# Designing a nanobody against 3-dehydroquinate dehydratase

The target is 3-dehydroquinate dehydratase from Stenotrophomonas. Its site combines a helix bearing hydrophobic side chains and arginines with a neighbouring strand and loops.

Target sequence: MSLLLIRHSRETVLPDTFQLPAEIAGHRLDCCHCSSLQALAACLREAGSRRPQWVLIENASTDEAQWATHGATVCNALDLLPVPYIEIARHDADTLEAHLHPSHAATALVVCSSGDDDARRLSLAITARLLQRGQEN

Starting nanobody (VHH): QLQLVESGGGLVQAGGSLRLSCTASGSVFLMGWFRQGPGKEREFVAYIFTDDDETYYADSVKGRFTISRDNAKNTLYLQMNSLKSEDTAVYYCAALDSGVNLKMVWGKGTRVTVSS

A model of the two together, with the target as the first chain:
């Protein structure tokens, strides 16, 4: 069983990626990087094929023109995603919810400007607990 | 609907203490504190999970702040000691609703001002 972290940013390999754990609550954490909204939509569609238990989407700042051009494609990919997801961002304006309002809403929006690591740690802890709740059902 | 009611903010001199409280009106999965300082973005302070009371702290507050929860009262506390001017912020209570949608809910905030 796996969890998928999608890191969406225009170009950066972030130093904090080396701190990611290999597993969370006994599930392998897979990570990928997307450098455009079009690539993000492709990553989301491929996530359905891998069938992770949860998707975590970390978004960095995106050019306003990209939302107008590719936002609908990302929104459709979110609506078709067959698993729950959590957004991670430094700013409210970086979230997909701020731009798209998909029918398949994120379970949580974790926005922390103090550093990407804090929002990511909280998102991972939330996901671990939700996995445990799902086992009890 | 889950509602969060915050209290305890105020003006305090550096080195002083304050205790913030937040009462939730329904079942919660997680409760925590976030803050937004002047001209800054919202940042994590501390959180606690309601199933096992596991706690986490931002490095900037570790050793000075203590998060705790009273399960019977469905109330979250943040004890803030050794306050610094950089702790000046609006402090927000946040909770993840344990209902069907598991939606994050935010309080309206309580202002803490630390004067030197």
């Amino acid at each position: 069983m796996s969890l998928l972290l999608i890191r969406h940013s225009r170009e950066t390999v972030l130093p904090d990626t080396f701190q990611l754990p290999a597993e969370i609550a006994g599930h392998r954490l897979d990570c990928c990087h997307c450098s455009s909204l079009q690539a993000l939509a492709a990553c989301l569609r491929e996530a359905g094929s891998r069938r992770p238990q949860w998707v975590l989407i970390e978004n960095a700042s995106t050019d306003e023109a990209q939302w107008a051009t590719h936002g609908a494609t990302v929104c459709n990919a979110l609506d078709l995603l067959p698993v729950p997801y959590i957004e991670i961002a430094r700013h409210d304006a970086d979230t997909l919810e701020a731009h798209l309002h998909p029918s398949h809403a994120a379970t949580a929006l974790v926005v922390c400007s103090s550093g990407d690591d804090d929002a990511r740690r909280l998102s991972l802890a939330i996901t671990a607990r939700l996995l445990q709740r799902g086992q009890e059902n | 609907q889950l509602q969060l009611v915050e209290s305890g903010g105020g003006l305090v001199q550096a080195g002083g203490s304050l205790r913030l409280s937040c009462t939730a009106s329904g079942s919660v999965f997680l409760m925590g504190w976030f803050r937004q300082g002047p001209g800054k973005e919202r940042e994590f302070v501390a959180y606690i999970f309601t199933d096992d009371d596991e706690t986490y702290y931002a490095d900037s507050v570790k050793g000075r702040f203590t998060i705790s929860r009273d399960n019977a009262k469905n109330t979250l506390y943040l004890q803030m000691n050794s306050l610094k001017s950089e702790d000046t912020a609006v402090y927000y209570c946040a909770a993840l609703d344990s209902g069907v949608n598991l939606k994050m809910v935010w309080g309206k905030g309580t202002r803490v001002t630390v004067s030197s």

All structures and binding outcomes here come from computation, and none has been measured. Numbering runs sequentially along each chain and follows no antibody scheme.

At the start, binder Phe29, Tyr47, Phe49, Leu96 and Leu102 lie against the target helix, while binder Asp51, Asp52 and Glu54 form salt bridges with target Arg129. Each variant is compared with the best design so far, called the parent sequence.

## 1. Phe49Glu

What does Phe49Glu do to binding? It is predicted to impair it severely. Binder Phe49 rests on target Ala125, Ile126 and Arg129, and with glutamate the nanobody has no reliable placement. An acid might seem to suit Arg129, but it probably cannot replace a ring covering nonpolar surface. Phe49 stays.

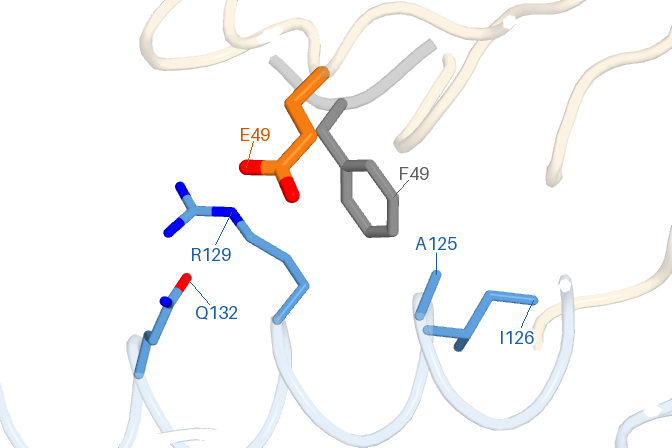
Phe49Glu near target Ala125, Ile126 and Arg129, with the old side chain gray, the new one orange and target residues blue. The close-ups each come from a single predicted structure, whose polar contacts are dashed; some don't hold up in repeat predictions, and the text doesn't count them.

## 2. Phe49Glu and Ser98Arg

Is Phe49Glu with Ser98Arg an improvement on the parent sequence? No, it is predicted to be a long step backward. Binder Ser98 only grazes target Arg133, and an arginine there could repel it. However, no dependable complex emerges, and Phe49Glu alone is enough for a large loss.

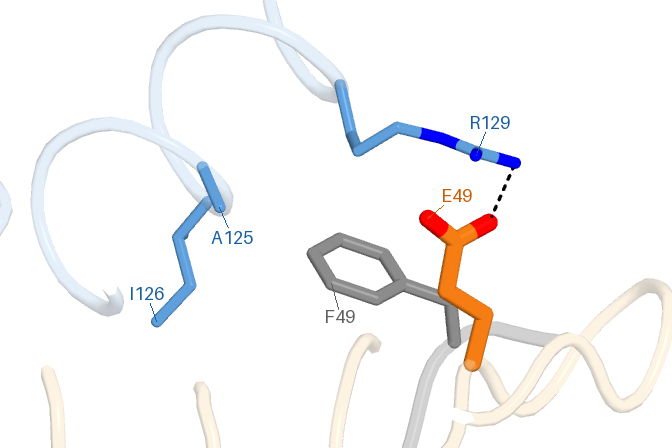
Phe49Glu beside target Ala125, Ile126 and Arg129.

## 3. Asp52Asn and Leu102Asn

Does binding go up, go down or stay flat with Asp52Asn and Leu102Asn? Predicted binding goes sharply down. In the parent sequence, Asp52 pairs with target Arg129, and Leu102 lies against target Thr107 and Leu130. The variant's placement is uncertain, and losing either the charge or the hydrophobic side chain could be responsible.

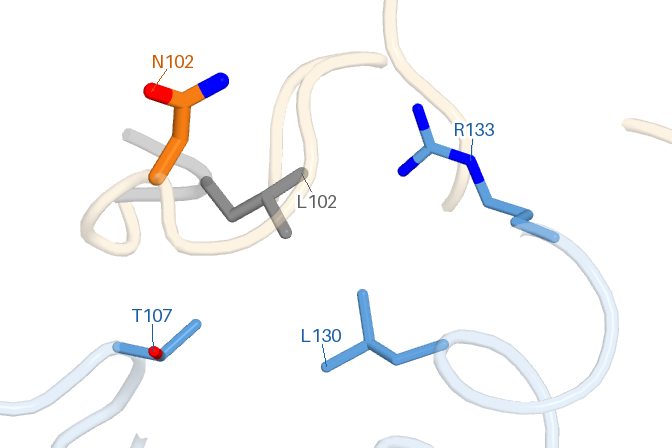
Leu102Asn near target Thr107, Leu130 and Arg133.

## 4. Tyr47Ile, Phe49Ala and Asp51Glu

How does the Tyr47Ile, Phe49Ala and Asp51Glu variant stack up against the parent sequence? It is modelled far behind, with no settled position on the target. It removes the binder rings covering target Leu122, Ala125 and Ile126, and lengthens an acid paired with target Arg129. Lost packing is a plausible cause, though no substitution is isolated.

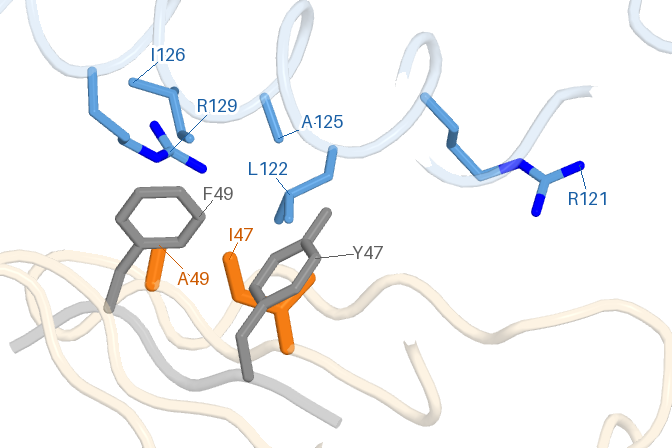
Phe49Ala and Tyr47Ile near target Leu122, Ala125, Ile126 and Arg129.

## 5. Asp52Thr and Leu102Asp

Would Asp52Thr and Leu102Asp cost the nanobody some binding? Yes, a loss is predicted, and the binding geometry becomes uncertain. Threonine cannot keep the salt bridge to target Arg129, and aspartate brings charge where leucine met target Leu130. Either could hurt.

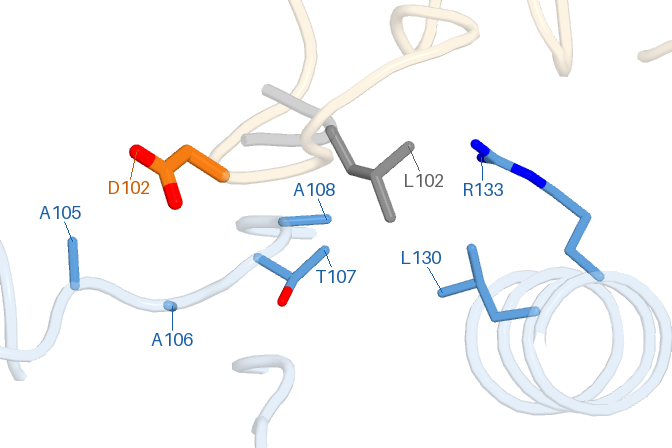
Leu102Asp, with the variant laid onto the earlier design's pose, near target Thr107, Leu130 and Arg133.

## 6. Tyr47Val, Phe49Val and Leu102Val

Where does the Tyr47Val, Phe49Val and Leu102Val variant land? Its computed binding is far below that of the parent sequence, with no convincing complex. Valine is hydrophobic but short, and may not reach the target helix from Leu122 to Leu130 as the original side chains do. The starting design remains the parent sequence.

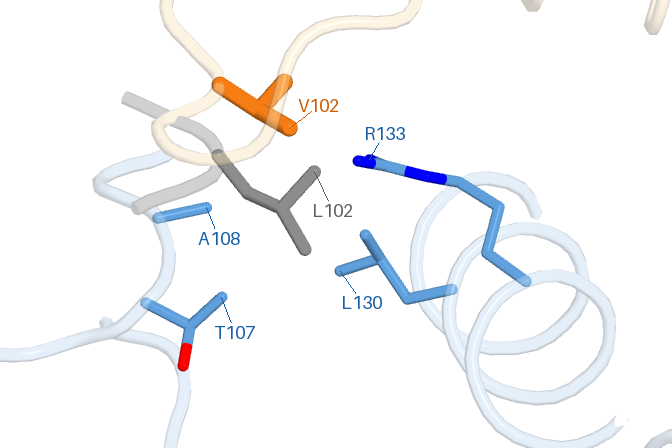
Leu102Val near target Thr107, Ala108, Leu130 and Arg133.

## 7. Asn101Arg and Leu102Tyr

What do Asn101Arg and Leu102Tyr do to binding? They are predicted to enhance it, and both carry forward. Binder Asn101 only brushes target Thr107, whereas Arg101 forms a salt bridge with target Glu97 and a hydrogen bond to the backbone of target Ala106.

Binder Tyr102 keeps the contact with target Leu130, adds Ala108, and hydrogen bonds to Arg133. Its backbone also pairs with that of target Leu109. Elsewhere, binder Glu41 gains a salt bridge to target Arg90, while packing on target His91 and backbone hydrogen bonds with Ser113 disappear. Better anchoring along the target strand may explain the gain, but the credit cannot be divided here.

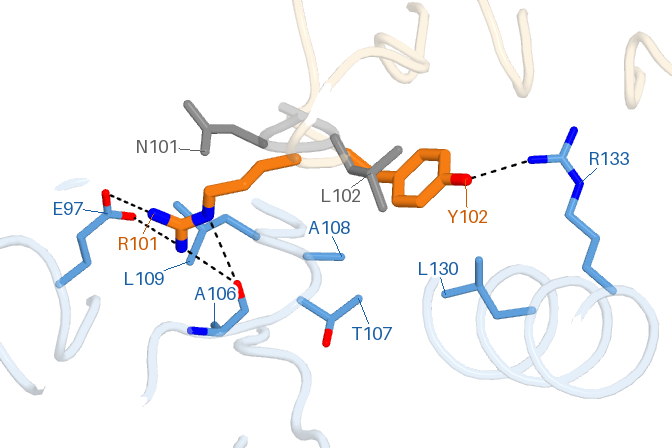
Leu102Tyr and Asn101Arg, with the old binder laid onto the new pose, near target Glu97, Ala106, Leu109, Leu130 and Arg133.

## 8. Phe49Trp

Is Phe49Trp an improvement on the parent sequence? Yes, it improves predicted binding and is kept. Tryptophan touches the same target residues as phenylalanine: Ala125, Ile126 and Arg129. Its broader ring probably covers them more fully, which fits the losses in variants carrying glutamate, alanine or valine here. Binder Arg42 also gains a hydrogen bond to target Ser113.

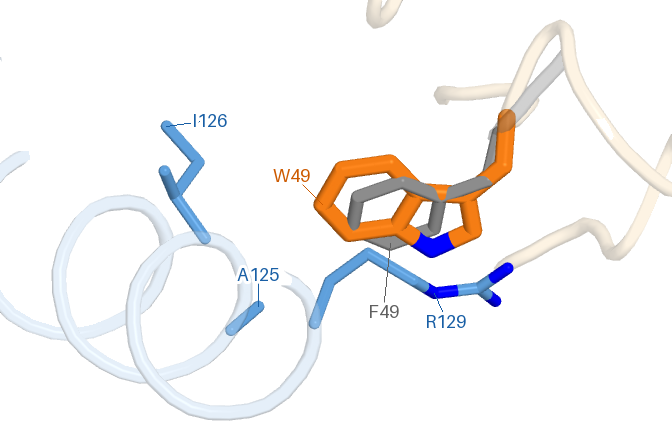
Phe49Trp beside target Ala125, Ile126 and Arg129.

## 9. Lys103Leu

Up, down or flat: how does Lys103Leu affect binding? Modelled binding goes up, and Leu103 joins the parent sequence. Both side chains rest on target Leu109, but leucine likely suits this nonpolar neighbour better because it has no charge to keep hydrated. Binder Arg42 now also packs against target Ser113.

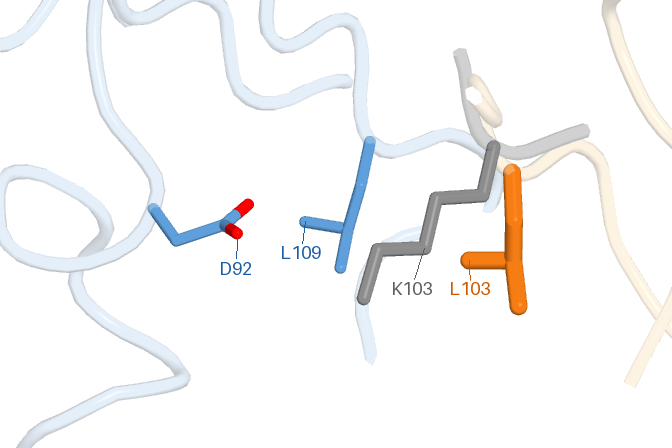
Lys103Leu near target Asp92 and Leu109.

## 10. Asp97Glu and Val100Pro

How does Asp97Glu with Val100Pro compare with the parent sequence? It is predicted to be roughly level and is not adopted. Neither acid at binder position 97 makes lasting contact, and Pro100 only skims target Thr107, where valine has no steady partner. Such peripheral positions may have little to gain or lose.

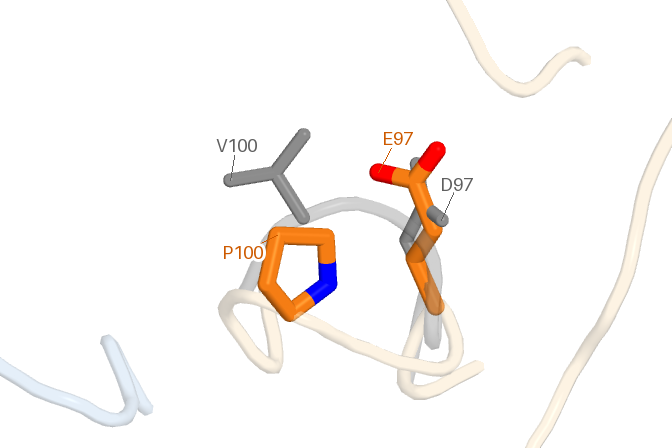
Val100Pro and Asp97Glu, with no target residue close enough to be drawn.

## 11. Asp51Glu, Ser98Asp and Val100Pro

Would Asp51Glu, Ser98Asp and Val100Pro cost any binding? No, predicted binding stays about the same, and the parent sequence stands. Binder Glu51 keeps the salt bridge to target Arg129 and adds Arg133, which binder Asp98 also newly engages. Pro100 makes no lasting contact, and binder Met104 loses its packing on target Leu122. Gains and losses may cancel.

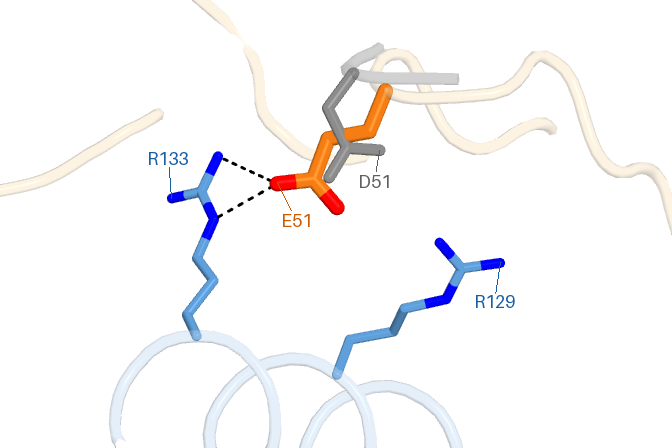
Asp51Glu near target Arg129 and Arg133.

## 12. Leu30Gln and Glu54Asp

Where does Leu30Gln with Glu54Asp land relative to the parent sequence? Far below it in predicted binding, so both are dropped. Binder Leu30 touches target Leu122 and Ile126, but glutamine keeps only Ile126, and binder Leu96 loses that residue. Binder Asp54 still pairs with target Arg129, while binder Glu43 comes close to the like charge of target Asp116. A disturbed hydrophobic patch is a likely cause, although the shorter acid may contribute.

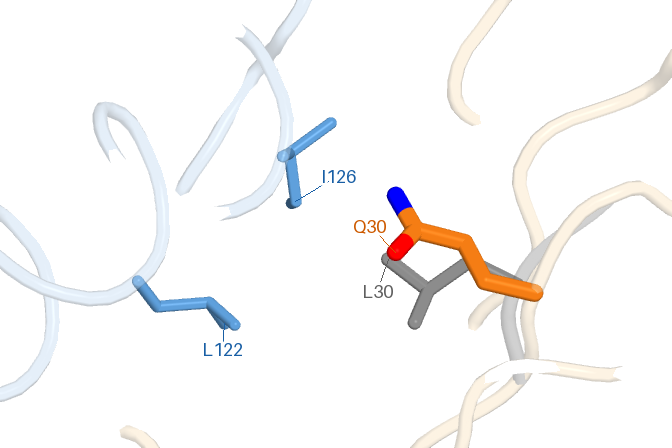
Leu30Gln beside target Leu122 and Ile126.

## 13. Asp51Glu, Asp97Glu and Ser98Asp

What do Asp51Glu, Asp97Glu and Ser98Asp do to binding? They enhance computed binding, and all three carry forward. The acid at binder position 51 switches from target Arg129 to Arg133, and Asp98 adds a salt bridge there that serine cannot make. Binder Arg101 and Tyr102 gain packing on target Ala105 and Thr107, respectively.

Pairing with Arg133 plausibly helps, yet variant 11 does so without a gain. This variant differs from it by having Glu97 and Val100, and the contacts do not clearly explain why that matters, since Glu97 has no steady target partner.

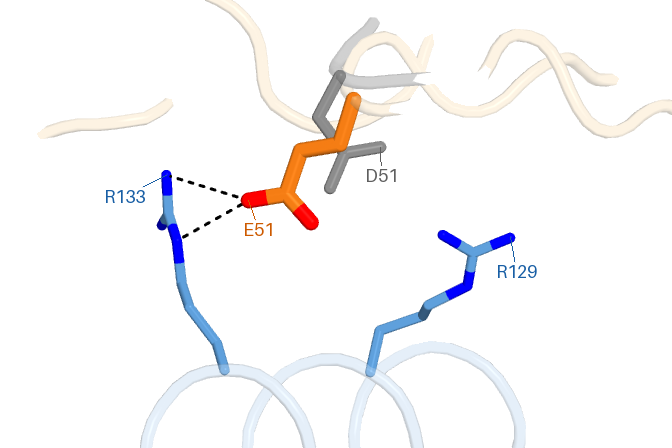
Asp51Glu with target Arg129 and Arg133.

## 14. Arg101Asn

Is Arg101Asn an improvement on the parent sequence? No, it is a large predicted setback, so Arg101 stays. Asparagine loses the salt bridge to target Glu97 and the hydrogen bond to Ala106, and merely brushes target Ala105 through Thr107. Binder Arg42 and Trp106 also lose contacts with target Ser113 and Cys112, respectively. This reversal isolates the value of Arg101, which probably lies in its reach and charge.

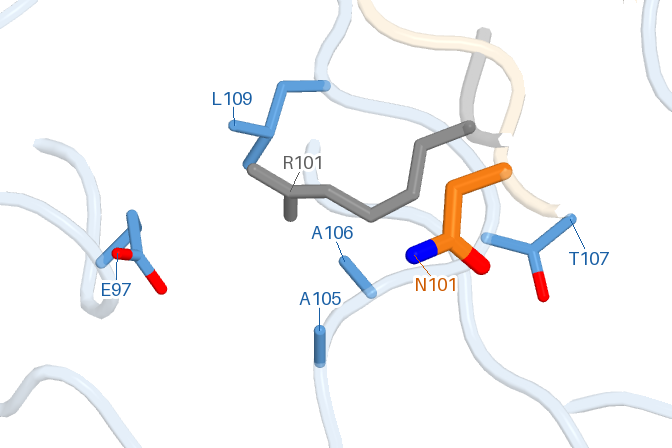
Arg101Asn near target Glu97, Ala105, Ala106 and Thr107.

## 15. Asp98Pro and Tyr102Leu

Does binding rise, fall or hold with Asp98Pro and Tyr102Leu? It is predicted to fall steeply, and neither is kept. Both binder positions lose their links to target Arg133. Leu102 still touches target Leu130 and pairs with the Thr107 backbone, but loses packing on Thr107 and Ala108 and the backbone bond to Leu109. Proline may also distort the binder loop, so either substitution could be responsible.

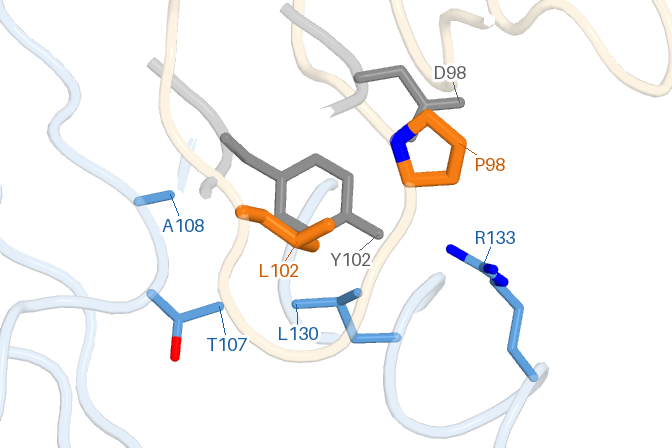
Tyr102Leu and Asp98Pro near target Thr107, Ala108, Leu130 and Arg133.

## What this target wants from a binder

The best design is variant 13, predicted to bind far better than the start and modelled with a confident interface. It carries Phe49Trp, Asp51Glu, Asp97Glu, Ser98Asp, Asn101Arg, Leu102Tyr and Lys103Leu.

Final nanobody: QLQLVESGGGLVQAGGSLRLSCTASGSVFLMGWFRQGPGKEREFVAYIWTEDDETYYADSVKGRFTISRDNAKNTLYLQMNSLKSEDTAVYYCAALEDGVRYLMVWGKGTRVTVSS

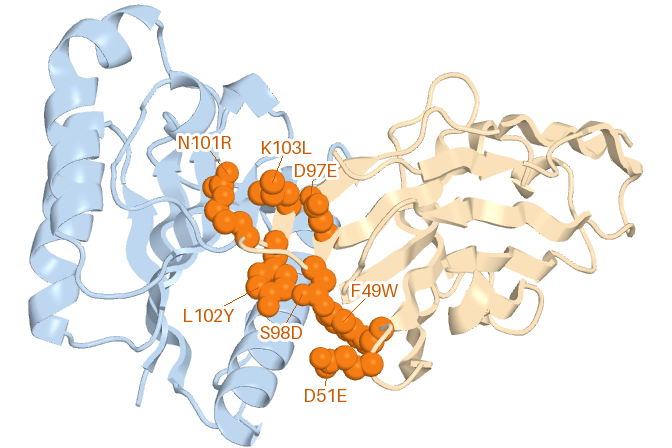
The whole final complex, with the target pale blue, the binder pale orange and side chains that differ from the start as orange spheres.

The predictions favor hydrophobic cover for the target helix: a large aromatic, preferably tryptophan, at binder position 49, alongside Phe29, Leu30, Tyr47 and Leu96. Around this patch, the favored design has acids at binder positions 52 and 54 for target Arg129, and at 51 and 98 for target Arg133, though none is tested alone.

Along the target strand, the predictions favor binder Arg101 reaching to target Glu97, Tyr102 combining packing with hydrogen bonds, and a nonpolar Leu103 against target Leu109. They argue against glutamate at binder position 49 and asparagine at 101. On the weaker evidence of combined substitutions, they also disfavor smaller side chains at 47 and 49, a polar one at 30, and short ones at 102.